Interviewer: The target is the DNA repair protein RadC from Fusobacteriaceae, possibly just one domain of it: MEILKNEGHRERLRKRYIERGFNSLQEYEVLELLLTYALPRKDTKALAKELLHRFGTLSAVCKAKTEELQSIKGIKENTSILLHFVGDLQKELFRNSLQEEKNIHIQRKEDLISYVRAQIGFENREKFFVLFLNTANQLLCSEELFQGSIDRSAVYPREILEKVLKYKAKSVIFAHNHPSGNTQPSRQDIALTKEMKDALRMFDVLLIEHIIVSKHSYFSFLEEGLL

The starting minibinder is: DEEEYLLDLMVEMIEAYIKGDPEEMKKLLKKFKEFMKEHGGDADDDDDDDDDDDDSDIEEYYRFFRKFYKFFRKWQKKQ

Predicted starting complex, target first:
Amino acid sequence: MEILKNEGHRERLRKRYIERGFNSLQEYEVLELLLTYALPRKDTKALAKELLHRFGTLSAVCKAKTEELQSIKGIKENTSILLHFVGDLQKELFRNSLQEEKNIHIQRKEDLISYVRAQIGFENREKFFVLFLNTANQLLCSEELFQGSIDRSAVYPREILEKVLKYKAKSVIFAHNHPSGNTQPSRQDIALTKEMKDALRMFDVLLIEHIIVSKHSYFSFLEEGLL
Amino acid sequence: DEEEYLLDLMVEMIEAYIKGDPEEMKKLLKKFKEFMKEHGGDADDDDDDDDDDDDSDIEEYYRFFRKFYKFFRKWQKKQ
């Protein structure tokens, strides 16, 4: 009887997802459904709720290290790997869609923030990226310029200009992360952004945005009037 | 090659701007003008501002480079 109840409940949960999508599921139900594929004969509801209680959000659960996940009773190696894999798969699928279509439009800030956060928002080291766009705001390429703090005295103007010429870019976007979680720009971030904006404008290359990201927040130079 | 030469000039101009070195910027501007004239650039006919080498006015640099960029994109397509 208990096995039959679990099979019926799983099937109803799967049907609701297939028919109505994630919007029909509470956050714990998304995780509950996922866990049914790693724990085929267990009731996963209580475990899903405990994971959310411990880590706060579905995103945090999927970003946790496998050792941290295994500290929870009922989570063993294979289940912890599945959870971590889902987090990594999001980045890989987003990267693949950019490469295959070559028509990724950066028209809304939400699209930009999602892209940047997927690339560097969870990194433990500071990384500095440049996104190169055409006149239609389609992403031509993105490139990591350096790792570490901006207190190195210069962005690499040659590497930026090489890509501008190679891809015939019209505009660029600067992006980097602050692993501390504090996305307020440093004095060096502000100074670099202003200098490069003016310098690139000499060659009709527009620096249209600088985004600083962390796991949970962002800072937009454009929104804050610093660009 | 000529595209690599222009890349070098553009990098040097950015570096001179960041250092705040107006004498180097003025020298580089003359090299940009020379390149433009030697490769069939016609900025002299429609712009009438051969005195864009004023070292005190950043706006004149912006105006010149808008002209130069139009020339450069046409030149680059011929490659």

Designer: All structures and binding effects here are computed, and none is measured.

Interviewer: What do F32K and Y62A do to the binder?

Designer: They come out behind in the prediction. F32 grazes the target's F203, and Y62 rests against its R201 and M202. The variant cannot be placed reliably, so its contacts are unknown. Losing aromatic bulk may hurt, but neither change is isolated.

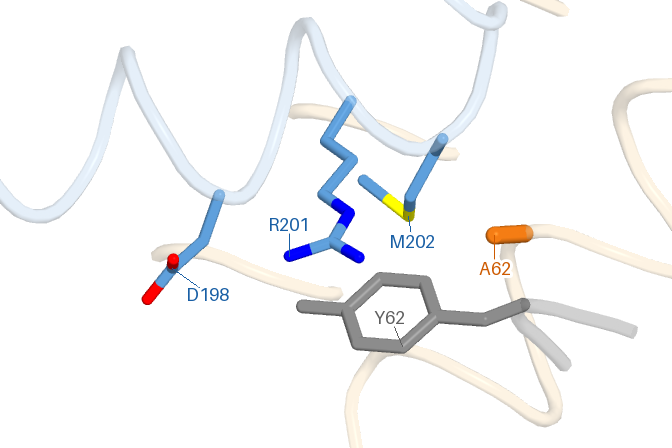
Y62A near target D198, R201 and M202, with the old side chain gray, the new one orange and target residues blue. The close-ups each come from a single predicted structure, whose polar contacts are dashed; a bond that most other predictions lack is treated as absent in the text.

Interviewer: What about M10Y, I14V, I18N and Y62D?

Designer: They score far below the running best, with no dependable pose. On the binder's first helix, M10 and I14 cover target L161 and F203, while I18 brushes E195. A bulkier side chain at 10 and a shorter one at 14 may fit that nonpolar surface poorly.

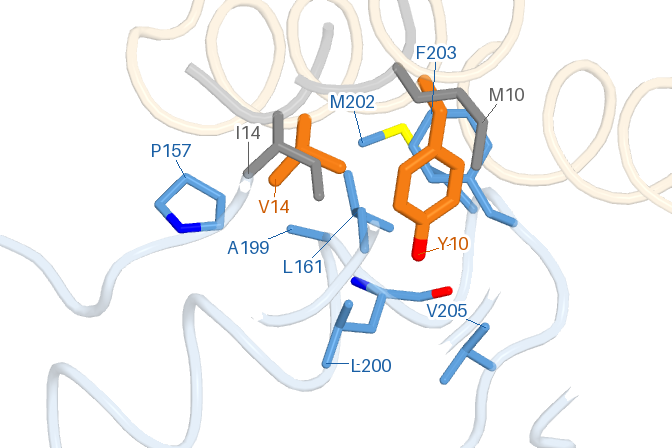
M10Y and I14V, laid onto the earlier pose, near target P157, L161 and F203.

Interviewer: And M13V with Y17I?

Designer: The pair is predicted to impair binding. M13 touches target M202 and F203, whereas valine reaches only F203. Isoleucine at 17 keeps A199 and M202 but loses the tyrosine's packing and hydrogen bond with D198. The reduced coverage may explain it.

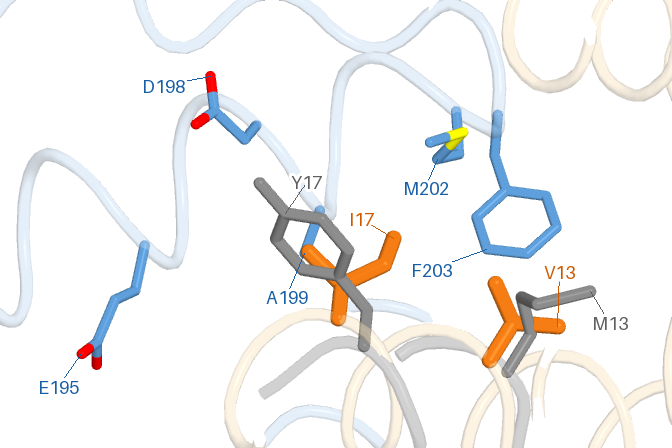
Y17I and M13V near target D198, A199, M202 and F203.

Interviewer: How do Y17F, F65L, R66E and R73K fare?

Designer: They fall far behind in the prediction, and the binder's position becomes uncertain. Phenylalanine lacks the hydroxyl of Y17, and leucine removes the third-helix ring that lies on target M202 and F203. Both arginines have little target contact to lose. The cause stays unresolved.

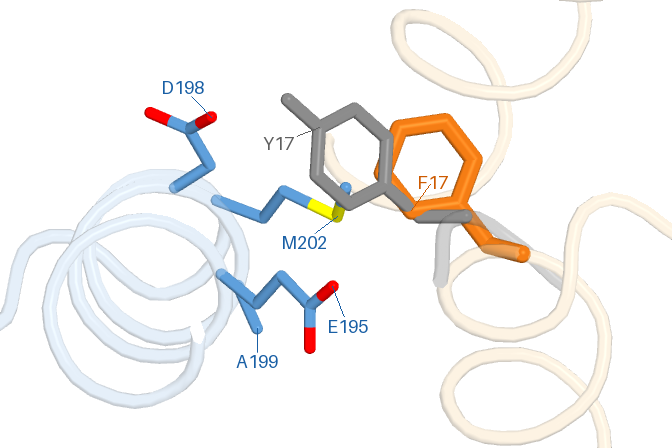
Y17F near target D198, A199 and M202.

Interviewer: What if Y17D is paired with F65W?

Designer: That is predicted to destabilize the complex severely. No reliable pose emerges, but aspartate would bring a negative charge near the target's acidic D198, and tryptophan might crowd the space F65 fills.

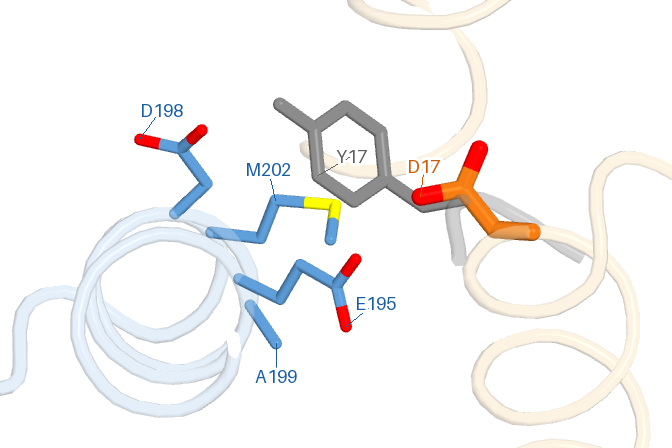
Y17D near target E195, D198 and M202.

Interviewer: What happens with M10L, M25S, F32V and F72M?

Designer: The variant scores well below the running best and cannot be positioned with confidence. Originally, M10 and F32 border target F203, M25 meets M202, and F72 meets L165. Reshaping these nonpolar residues together could disturb the interface or the binder's own core.

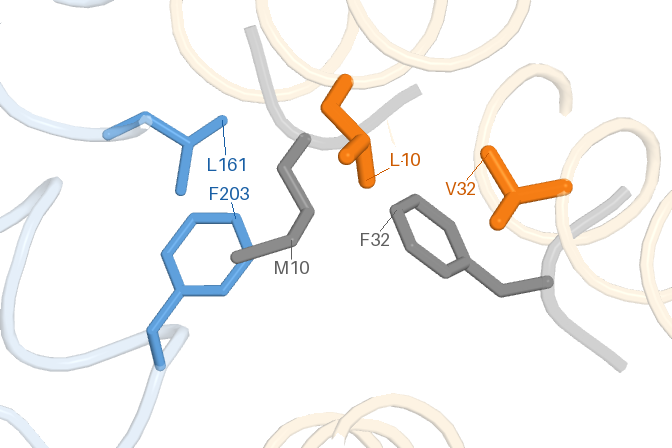
M10L and F32V near target L161 and F203.

Interviewer: And L7I, V11A, M13G and I14F?

Designer: They come out about level in the prediction, so the starting design stays. F14 extends the isoleucine's coverage to target M196 and L200. Meanwhile, G13 loses M202 and F203, A11 loses P157, and I7 trades R158 and L161 for L165. The binder repositions, breaking its D8 salt bridge to target R158. Gains and losses may cancel.

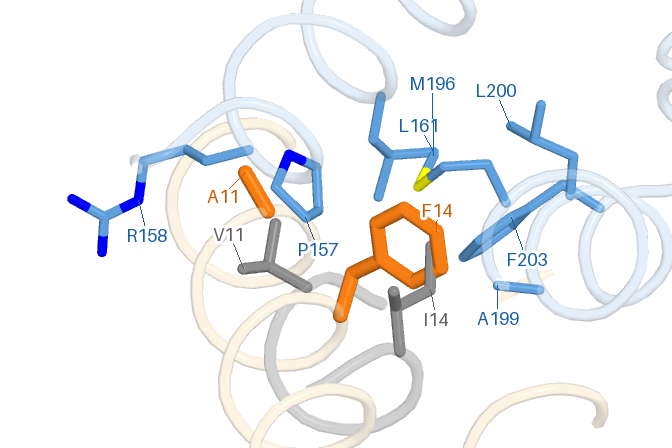
I14F and V11A near target P157, R158, M196 and L200.

Interviewer: What do L7D and R66D give?

Designer: A large predicted impairment of binding, with no trustworthy pose. L7 lies against target R158, L161 and E162, so aspartate would replace nonpolar packing with a charge near a glutamate. That seems the likelier cause, since R66 makes no lasting target contact.

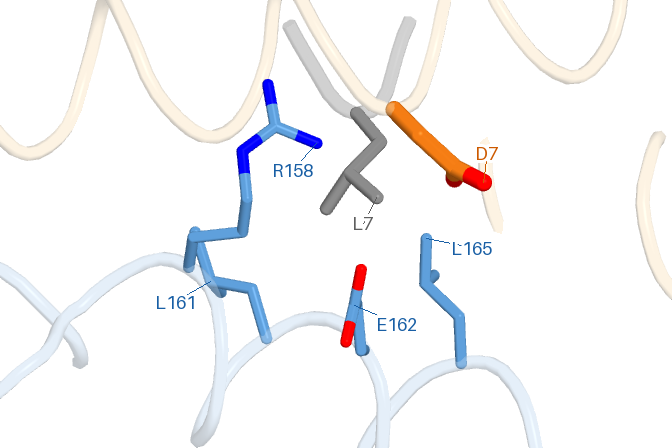
L7D, laid onto the earlier pose, near target R158, L161 and E162.

Interviewer: What about V11L alone?

Designer: It scores far below the running best. V11 sits against target P157 and R158. The variant has no dependable placement, but I infer that the longer leucine lacks room there.

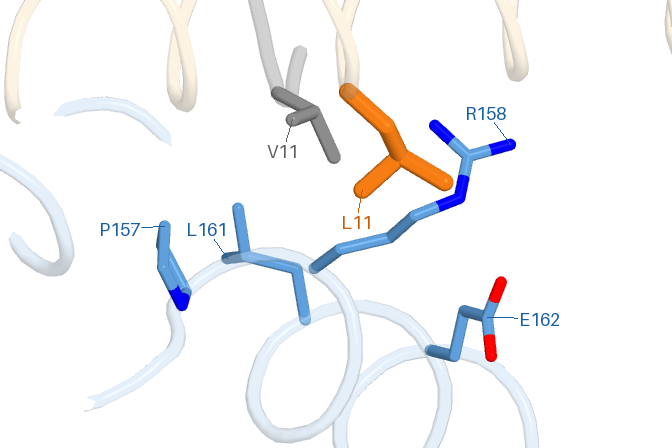
V11L near target P157 and R158.

Interviewer: How about L7F, I14L, Y17R and F65L?

Designer: They come out behind in the prediction, and the binder sits differently. F7 keeps the leucine's partners. L14 gains target E195 and M196 but loses L161 and F203, and L65 also loses F203. R17 exchanges the tyrosine's contacts for a salt bridge to E195, close to the like-charged K194. That bridge apparently cannot repay the lost packing.

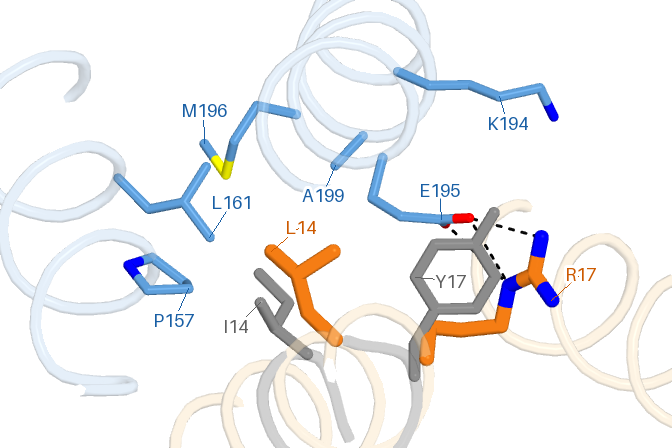
I14L and Y17R near target L161, K194 and E195, with the old binder laid onto the new pose.

Interviewer: And M13R, I14T, F32M and F72Q?

Designer: They are predicted to destabilize the complex greatly, leaving its arrangement unclear. M13, I14 and F32 all border target F203, and F72 covers L165. Putting charged or polar groups at 13, 14 and 72 probably suits this water-avoiding surface badly.

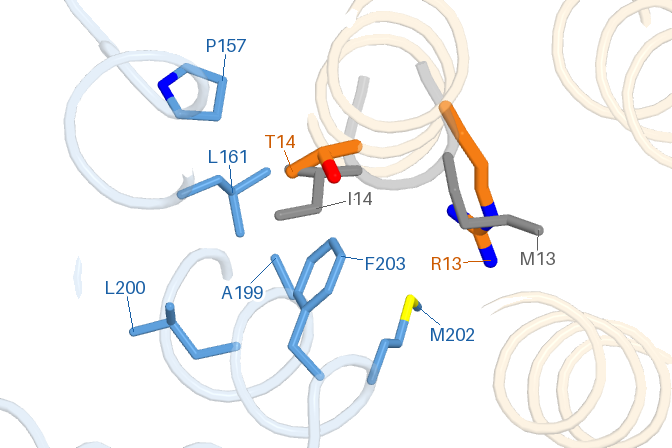
I14T and M13R near target L161, M202 and F203.

Interviewer: What comes of Y17T, M25Y, R66Q and F72W?

Designer: The design lands far behind in the prediction, without a credible pose. Y17 and M25 both touch target M202; one shrinks while the other grows, and the ring facing L165 enlarges too. The old contacts cannot tell us which matters most.

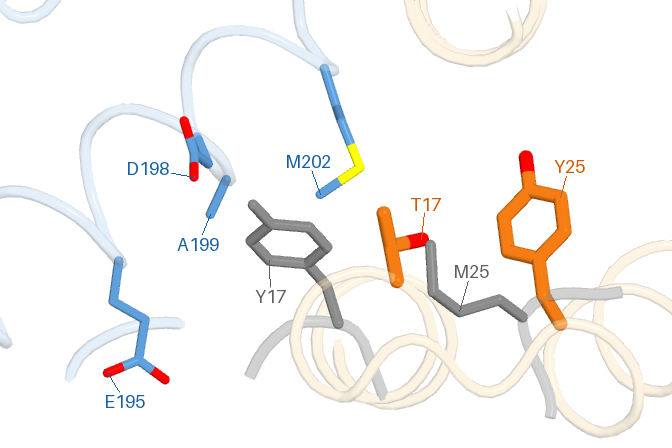
Y17T and M25Y near target D198, A199 and M202.

Interviewer: What does I14M do alone?

Designer: It is predicted to improve binding and becomes the running best. Methionine keeps target P157, L161, A199 and F203 while adding M196 and L200. Its long, flexible side chain seems to fill this hydrophobic pocket better. Binder Y17 loses its hydrogen bond to D198, so that bond appears dispensable.

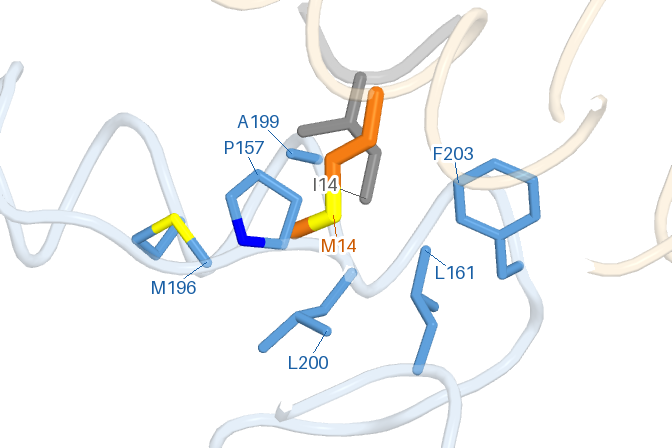
I14M near target P157, L161, M196, A199, L200 and F203.

Interviewer: And adding E15Q and Y69A?

Designer: They score above the running best, and both carry forward. Q15 touches target P157 more lightly than the glutamate does. A69 gives up the tyrosine's contact with F203 and meets D204, while binder Q76 gains K168. Removing the ring may let the third helix settle closer, though neither change is tested alone.

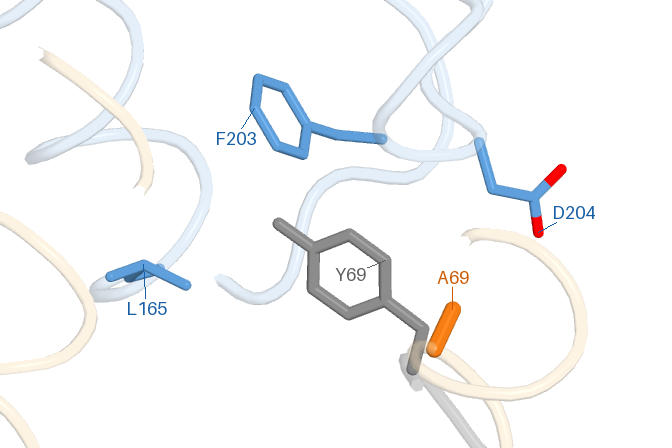
Y69A near target L165, F203 and D204.

Interviewer: What about E12D and R66D?

Designer: The prediction is essentially unchanged, and neither is kept. Position 12 stays clear of the target either way. In the running best, R66 lies near the positive target R201, and aspartate removes that repulsion without forming a stable contact. Binder F68 gains F203 and Q76 gains hydrogen bonds, but Y62 loses R201 and M202, perhaps offsetting them.

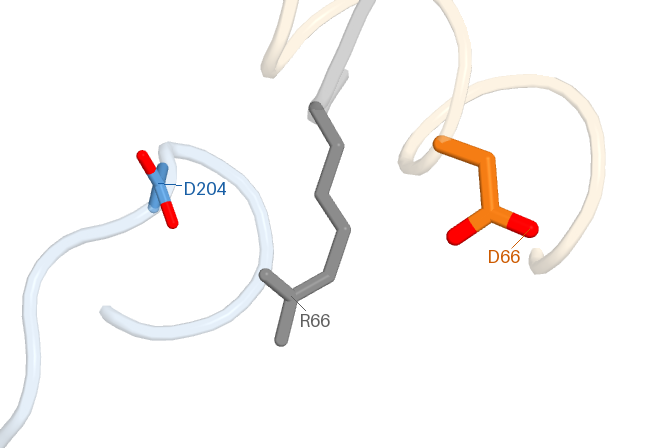
R66D with target D204.

Interviewer: How do V11T, I18L, I58K and Y62E fare?

Designer: They come out ahead in the prediction and are all kept. T11, similar in size to valine, stays against target R158. Where I18 only skims the surface, L18 nestles against E195 and M196, and its backbone hydrogen-bonds to R152. K58 and E62 give up their predecessors' contacts around M202, so Y62 appears nonessential. Elsewhere, binder F68 meets F203, R73 hydrogen-bonds to the backbones of A169 and D204, and R66 is no longer close to R201. No single change can claim the gain.

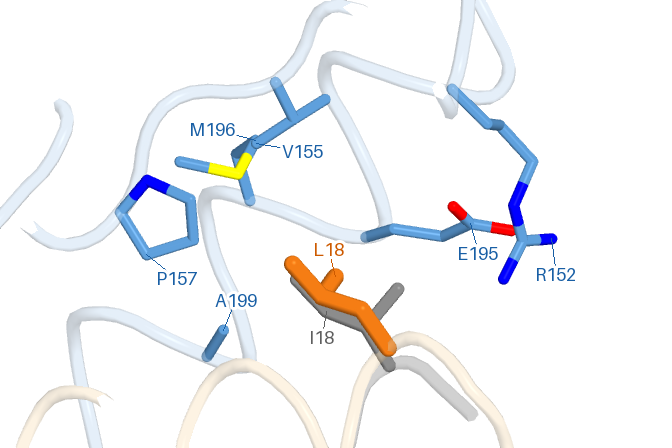
I18L near target R152, E195 and M196.

Interviewer: Where does that leave the design?

Designer: That variant is the overall best, scoring far above the start with a confidently predicted interface. It carries V11T, I14M, E15Q, I18L, I58K, Y62E and Y69A: DEEEYLLDLMTEMMQAYLKGDPEEMKKLLKKFKEFMKEHGGDADDDDDDDDDDDDSDKEEYERFFRKFAKFFRKWQKKQ

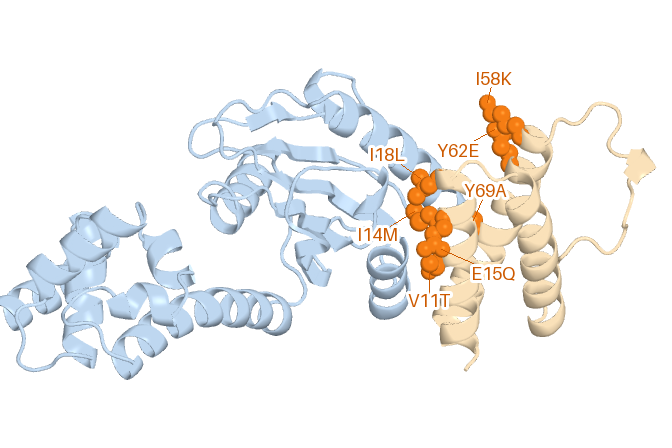
The final complex, with the target pale blue, the binder pale orange and side chains that differ from the start as orange spheres.

Interviewer: What does this target want from a binder?

Designer: The predictions favor nonpolar coverage of the target's helical surface around P157, L161, L165 and M196 to F203. Binder position 14 is central and suits a long, flexible hydrophobic residue, with methionine the only isolated improvement. L7, M10, M13, Y17 and L18 extend that coverage, while the rings of F32, F65, F68 and F72 meet target F203 or L165. Position 11 favors a compact side chain, and 69 accepts alanine.

Polar contacts line the edges: binder E4 and D8 pair with target R158, R73 pairs with D204, and Q76 bonds to V164 and K168.

The predictions argue against leucine at 11 and, less certainly because those changes come in groups, against acids at 7 or 17, short or polar residues at 14, and replacing the rings at 17, 65 or 72.